# Fitting a minibinder to K structural protein

The target is K structural protein from Microbacteriaceae, possibly just one domain of it: MDLSITSTSTGGSDKTWLASDHGLSNALPRTLDVTKFVSGVHYDAATKVLKSGIAIAKITAGGLYGPYDTTATDGRQTAYDSFTAVEVPLLLANGATSAKVAVAVVRHAIINTPALPVAAQRAGGASDVTTGATSGDFVFES

The starting binder has 63 residues: SPNFSEEEWFEVMVRYVNRFFGADLFPSEEAMREFVRQSFDALKEQLESYSREELYRLVYGNQ

This is the structural model for those sequences.
């Protein structure tokens, strides 16, 4: 293990959803199905940069990931896997939106719940991560 | 398309991940390289629309 403390402890406006006193121990890869993410919810329409801190869930067919959504019917409704750890540009060189992107995720974290970027995933939201099932290990703070 | 070999793709992808995700996200360089191996197909799909020169500029900055 290289580090016991990550550099993200410096008051991170970029990662306000992640408690600043806790470091990432390992980032894991997931491949996102970009078509499942919604402009204005998961990414800014103008920049097309995907937000960090989105809870994601496995789509049963094909093994890609989309946003955790309890109203889904493709497997994302059952349990979330992780939170995205980085912002990800969605645009290709030709200006089109990618169909798939690689992302780093965390499966163990302390979460500043009110700062989560997706309102539906906050406490009391339609896809509330504090009551949702997960294979990850998260502590939720307010 | 940059028309890279798989080895060339891998090294460019490591530089992309280092630059845009950040090396401090990973506990070691080997962990970052393993991330790239597991993400190879998705990273290639994302980056193959760039020309060779554009991709080098993307991962090296103003070089």
């Amino acid at each position: 293990m290289d580090l016991s403390i990550t550099s993200t402890s410096t008051g991170g406006s970029d990662k306000t959803w992640l408690a600043s006193d806790h470091g990432l121990s390992n980032a894991l890869p997931r491949t996102l199905d970009v078509t499942k993410f919604v402009s204005g919810v998961h990414y800014d329409a103008a920049t097309k940069v995907l937000k960090s801190g989105i809870a994601i869930a496995k789509i049963t067919a094909g093994g890609l990931y989309g946003p955790y959504d309890t109203t889904a019917t493709d497997g994302r409704q059952t349990a979330y896997d992780s939170f995205t750890a980085v912002e990800v540009p969605l645009l290709l060189a030709n200006g089109a939106t990618s169909a798939k992107v690689a992302v780093a995720v965390v499966r163990h974290a302390i979460i500043n719940t009110p700062a989560l970027p997706v309102a539906a995933q906050r406490a009391g939201g339609a896809s509330d991560v504090t009551t949702g099932a997960t294979s990850g290990d998260f502590v939720f703070e307010s | 398309s940059p028309n890279f070999s798989e080895e060339e793709w891998f090294e460019v992808m490591v530089r992309y991940v280092n630059r845009f995700f950040g090396a401090d996200l990973f506990p070691s360089e080997e962990a970052m390289r393993e991330f790239v191996r597991q993400s190879f197909d998705a990273l290639k799909e994302q980056l193959e629309s760039y020309s060779r020169e554009e991709l080098y500029r993307l991962v090296y900055g103003n070089q």

The site combines strands and loops. From the binder's second helix, F35 lies against target strand residues L28, P29, V103 and A104, while A42 and L43 meet target A102. Binder E45 forms a salt bridge with target K100, and the first helix brings F21 against target V86, V103 and A104.

All structures here are computed, and every verdict on binding is a prediction drawn from a modeled interface, not a measurement. Each design is built on and compared with the reference, the best binder so far.

## 1. E54Q

Binder E54, in the third helix, has no stable contact with the target. Does removing its charge matter?

Prediction: The replacement is predicted to be harmless, and the reference stays. Q54 only grazes target A93.

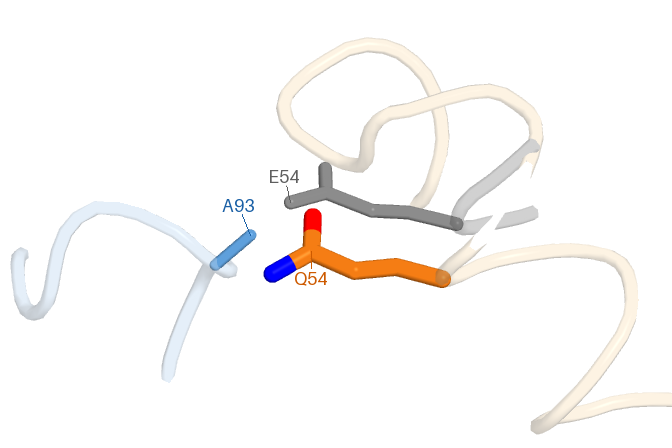
E54Q near target A93, with the old side chain gray, the new one orange and the target blue. In every panel, a dashed line is a polar contact in that particular model; only those that persist from model to model count as bonds in the text.

## 2. Q46K

In the second helix, binder Q46 rests against target V101. What does a longer, positive lysine do here?

Prediction: The rank holds steady, so Q46 stays. K46 hydrogen-bonds to the backbone of target P89 and L91, while binder A42 loses target T31. Gains and losses may cancel.

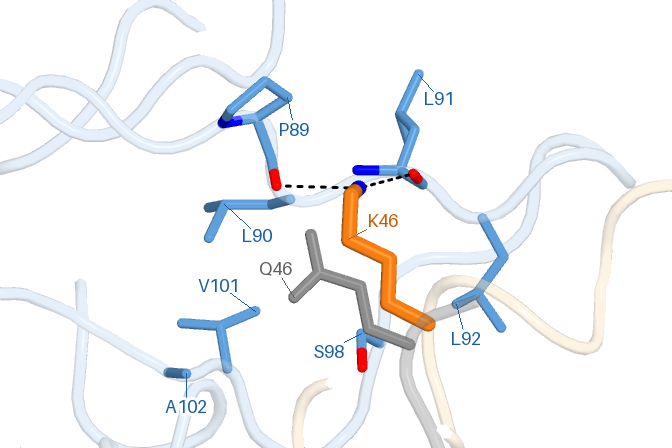
Q46K among target residues including P89, L91 and V101.

## 3. S49D

Binder loop residue S49 hydrogen-bonds to the backbone of target A93. How does aspartate compare?

Prediction: It ranks about level and is not kept. D49 loses the bond and merely brushes target L92, suggesting that this bond contributes little.

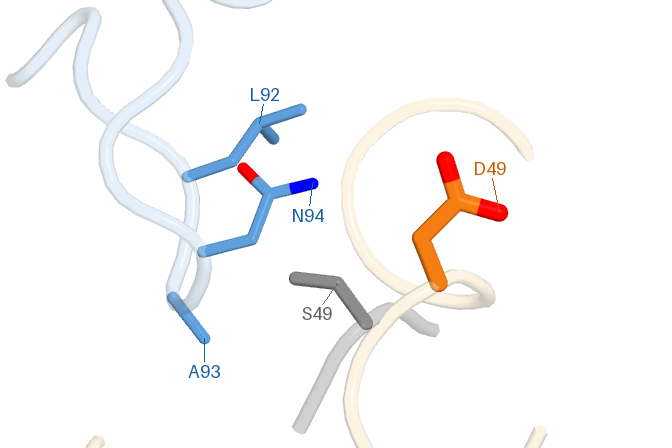
S49D beside target L92, A93 and N94.

## 4. F10I

Binder F10, in the first helix, makes no lasting target contact. What follows from trading its ring for branched isoleucine?

Prediction: This design is predicted to bind better and becomes the reference. I10 also stays clear of the target, so the contacts do not explain the gain.

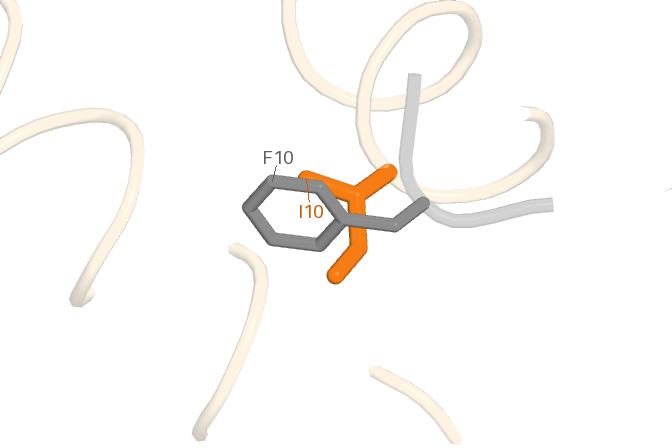
F10I, with no target residue near enough to draw.

## 5. E45R

Binder E45 lies along target K100 and pairs with its charge. What happens with arginine?

Prediction: The design ranks lower and is dropped. R45 puts a positive charge beside target K100, probably turning attraction into repulsion.

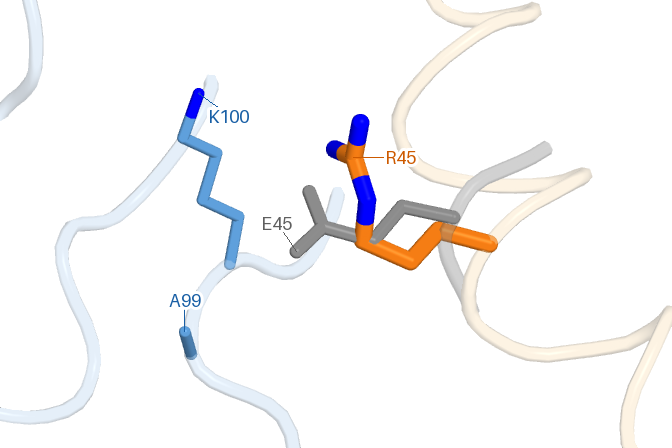
E45R next to target A99 and K100.

## 6. F21I

Binder F21 touches target V86 and V103 in the reference. How does a smaller hydrophobic side chain fare?

Prediction: Binding is predicted to be weaker, so F21 stays. I21 keeps target V86 but loses V103, apparently lacking the ring's reach.

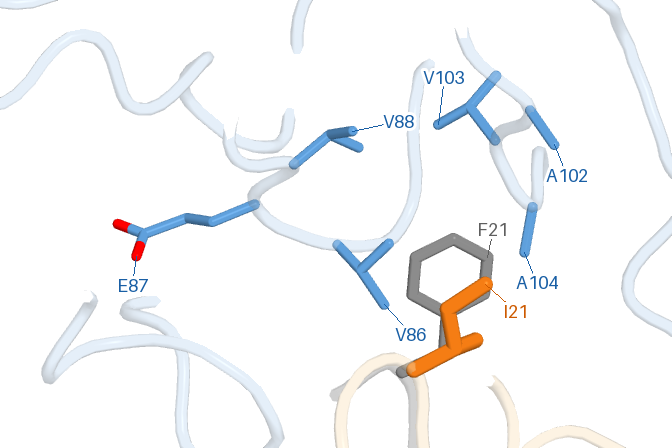
F21I facing target residues including V86, V88 and V103.

## 7. P27F

Binder P27, in a loop, only skims target S25. Does an aromatic ring change the outcome?

Prediction: The rank hardly moves, and the reference stands. The binder shifts, placing F27 against target S25 and A27 and binder D24 in a salt bridge with target K15. Binder L25 and Y50 lose target L24 and A93, respectively, which may offset those gains.

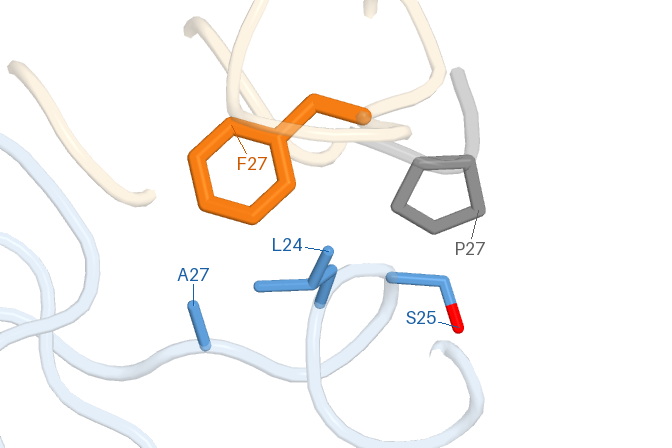
P27F near target L24, S25 and A27, with the old binder laid onto the new pose.

## 8. F35W

Binder F35 covers target L28, P29, V103 and A104. What does the larger tryptophan do on this patch?

Prediction: By the model, this design is less likely to bind, and it is set aside. W35 adds target A102 and a hydrogen bond to the backbone of target L28, but binder F21 loses target V103. The extra bulk may disturb neighboring packing.

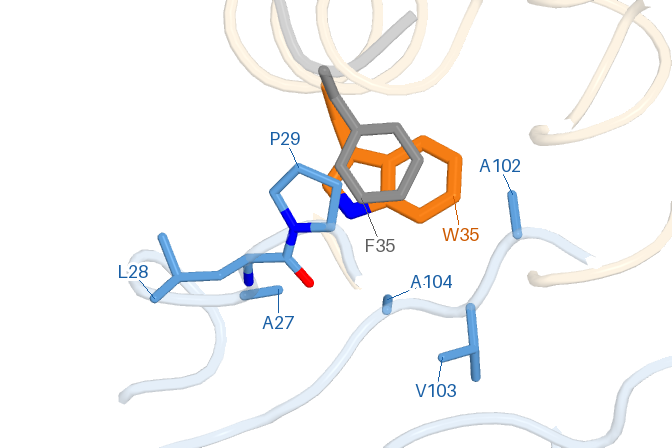
F35W over target residues including L28, P29 and V103.

## 9. E48D

Binder E48, in the second helix, has no regular partner on the target. Does shortening it matter?

Prediction: There is no clear change, and E48 stays. D48 retains the charge and likewise finds no partner.

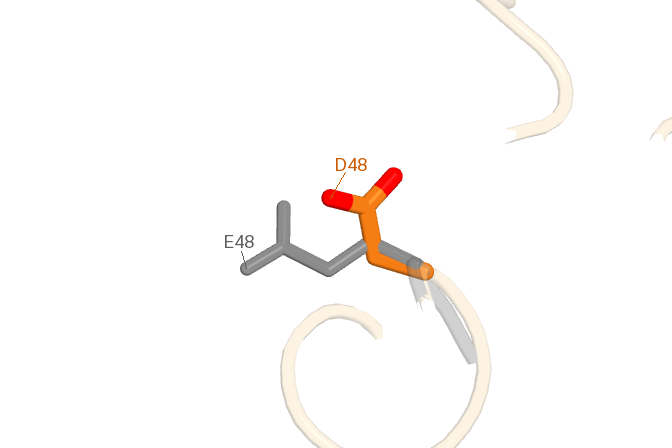
E48D, with no target residue within drawing range.

## 10. Y16F+A42V

Binder Y16, in the first helix, lightly meets target P89, while binder A42 touches target T31 and A102. What comes of removing the tyrosine's hydroxyl and enlarging the alanine?

Prediction: The pair is predicted to be helpful and joins F10I in the reference. F16 settles against target P89, and V42 extends its contacts to target K100 and V101. Binder F21 gains target V88, and binder Q46 and Y50 hydrogen-bond to the backbone of target L91. Closer packing is a plausible cause, but neither replacement can be credited alone.

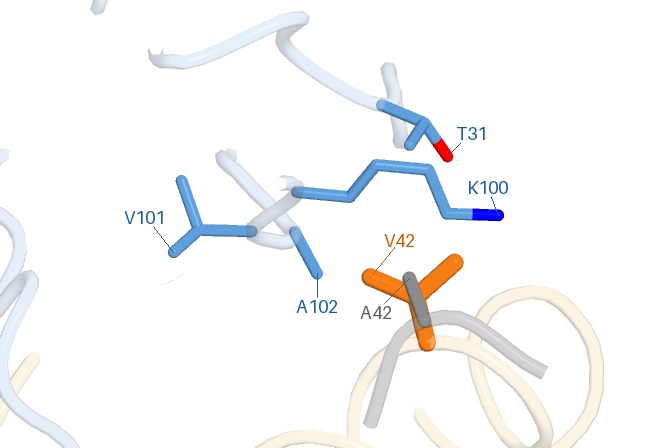
A42V amid target T31, K100, V101 and A102.

## 11. N3D

Binder N3 sits in the opening loop without a steady hold on the target. Is a negative charge felt here?

Prediction: The design ranks much the same and is not adopted. D3 makes no stable contact either, and binder F26 loses target A27 at no evident cost.

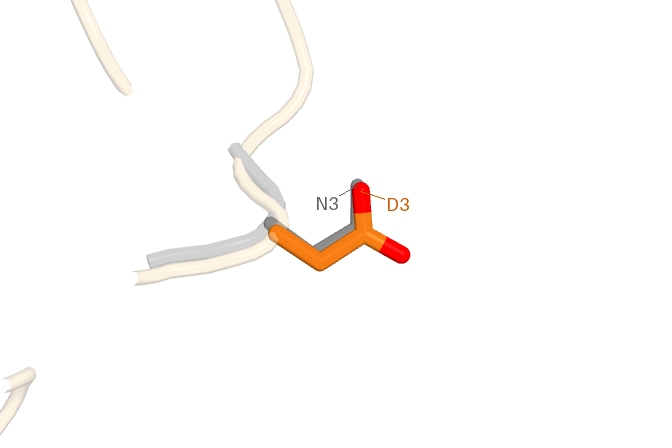
N3D, with no target residue close enough to show.

## 12. F20L

Binder F20, in the first helix, leans on target P89. How does leucine serve in its place?

Prediction: The design is predicted to bind far more weakly, so F20 stays. L20 still meets target P89, but binder F16 and Q46 lose their contacts with that proline, and binder F21 loses target V88. Aromatic faces suit proline rings, and this one may also brace its neighbors.

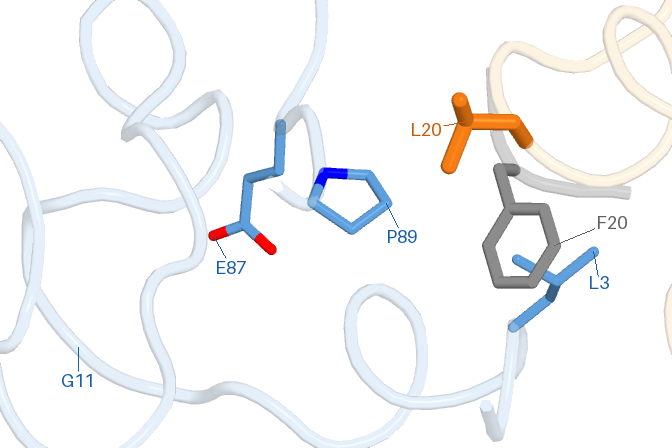
F20L with target L3, G11, E87 and P89.

## 13. G22I

Binder G22, in the loop after the first helix, has no persistent target contact. What if it gains a branched side chain?

Prediction: The design ranks far lower and is discarded. The model cannot place the binder reliably, leaving no contacts to interpret. The turn may need glycine's backbone freedom or lack room for isoleucine.

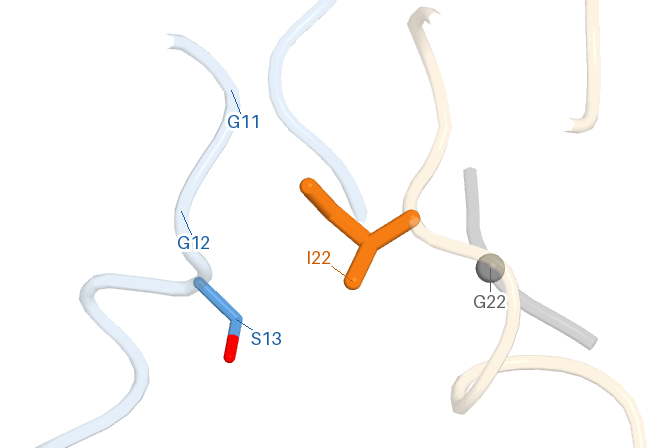
G22I near target G11, G12 and S13.

## 14. E54K

Binder E54 now just reaches target A93. What does reversing its charge do?

Prediction: The replacement is predicted to be very harmful, and E54 remains. K54 has no stable target contact. Despite some gains elsewhere, binder F16, F21 and F26 lose target P89, V88 and A27, respectively. Since glutamine is tolerated in an earlier reference, adding lysine may matter more than losing the acid, though the mechanism is unclear.

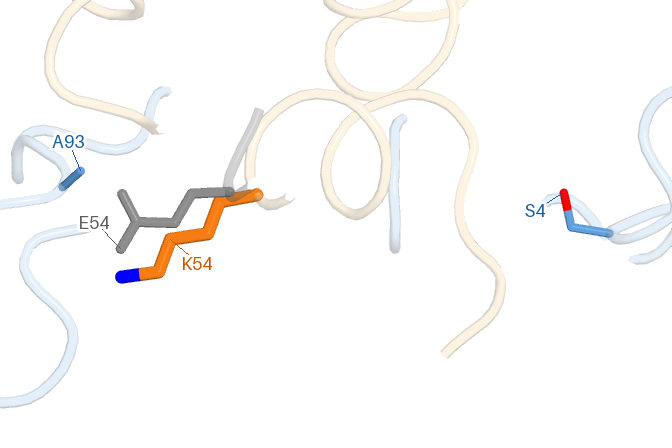
E54K with target S4 and A93.

## 15. Q63N

The binder's terminal Q63 makes glancing contact with target M1 and D2. Does a shorter amide make a difference?

Prediction: The rank is essentially unchanged, as is the reference. N63 brushes target S4 instead, suggesting a loosely engaged tail.

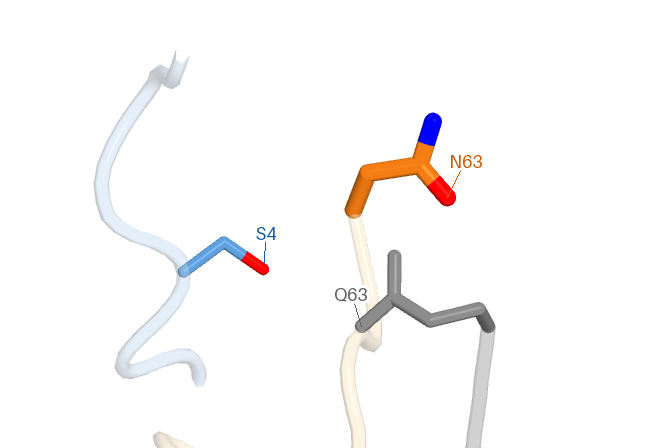
Q63N near target S4, with the old binder overlaid on the new pose.

## 16. E45F

In the current reference, binder E45 only grazes target L92 and K100. How does an uncharged ring compare?

Prediction: This design is predicted to bind more tightly and becomes the reference. F45 lies against target A99 and K100. Binder Q46 trades its backbone partners, target P89 and L91, for target A102, and binder F21 loses target V88. The ring probably uses the lysine's hydrocarbon stem without the repulsion arginine brings.

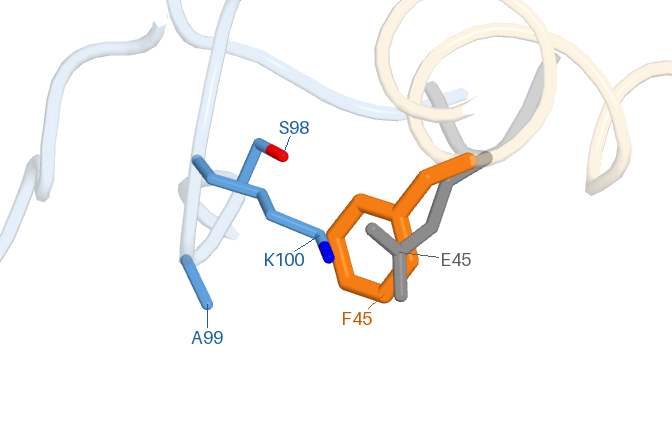
E45F beside target S98, A99 and K100.

## What the target wants

The best design overall carries F10I+Y16F+A42V+E45F. It ranks far higher than the start, and its interface is predicted with confidence.

Its sequence is: SPNFSEEEWIEVMVRFVNRFFGADLFPSEEAMREFVRQSFDVLKFQLESYSREELYRLVYGNQ

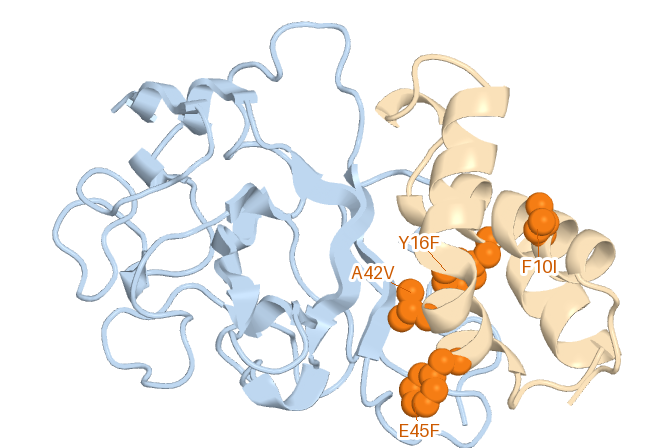
The final complex, with the target pale blue, the binder pale orange and the replaced side chains as orange spheres.

The predictions favor a closely fitted hydrophobic face. Phenylalanine suits binder position 20 against target P89, position 21 across target V86 and V103, and position 35 over target L28, P29, V103 and A104. They also favor an uncharged ring at binder 45 beside target K100, valine at 42 together with phenylalanine at 16, and isoleucine at 10 for reasons the contacts leave open. Binder Q46 and Y50 add hydrogen bonds to the target's backbone.

In the binder, the predictions argue against leucine at 20, isoleucine at 21, tryptophan at 35, a bulky residue in place of G22, and positive charge at 45 or 54.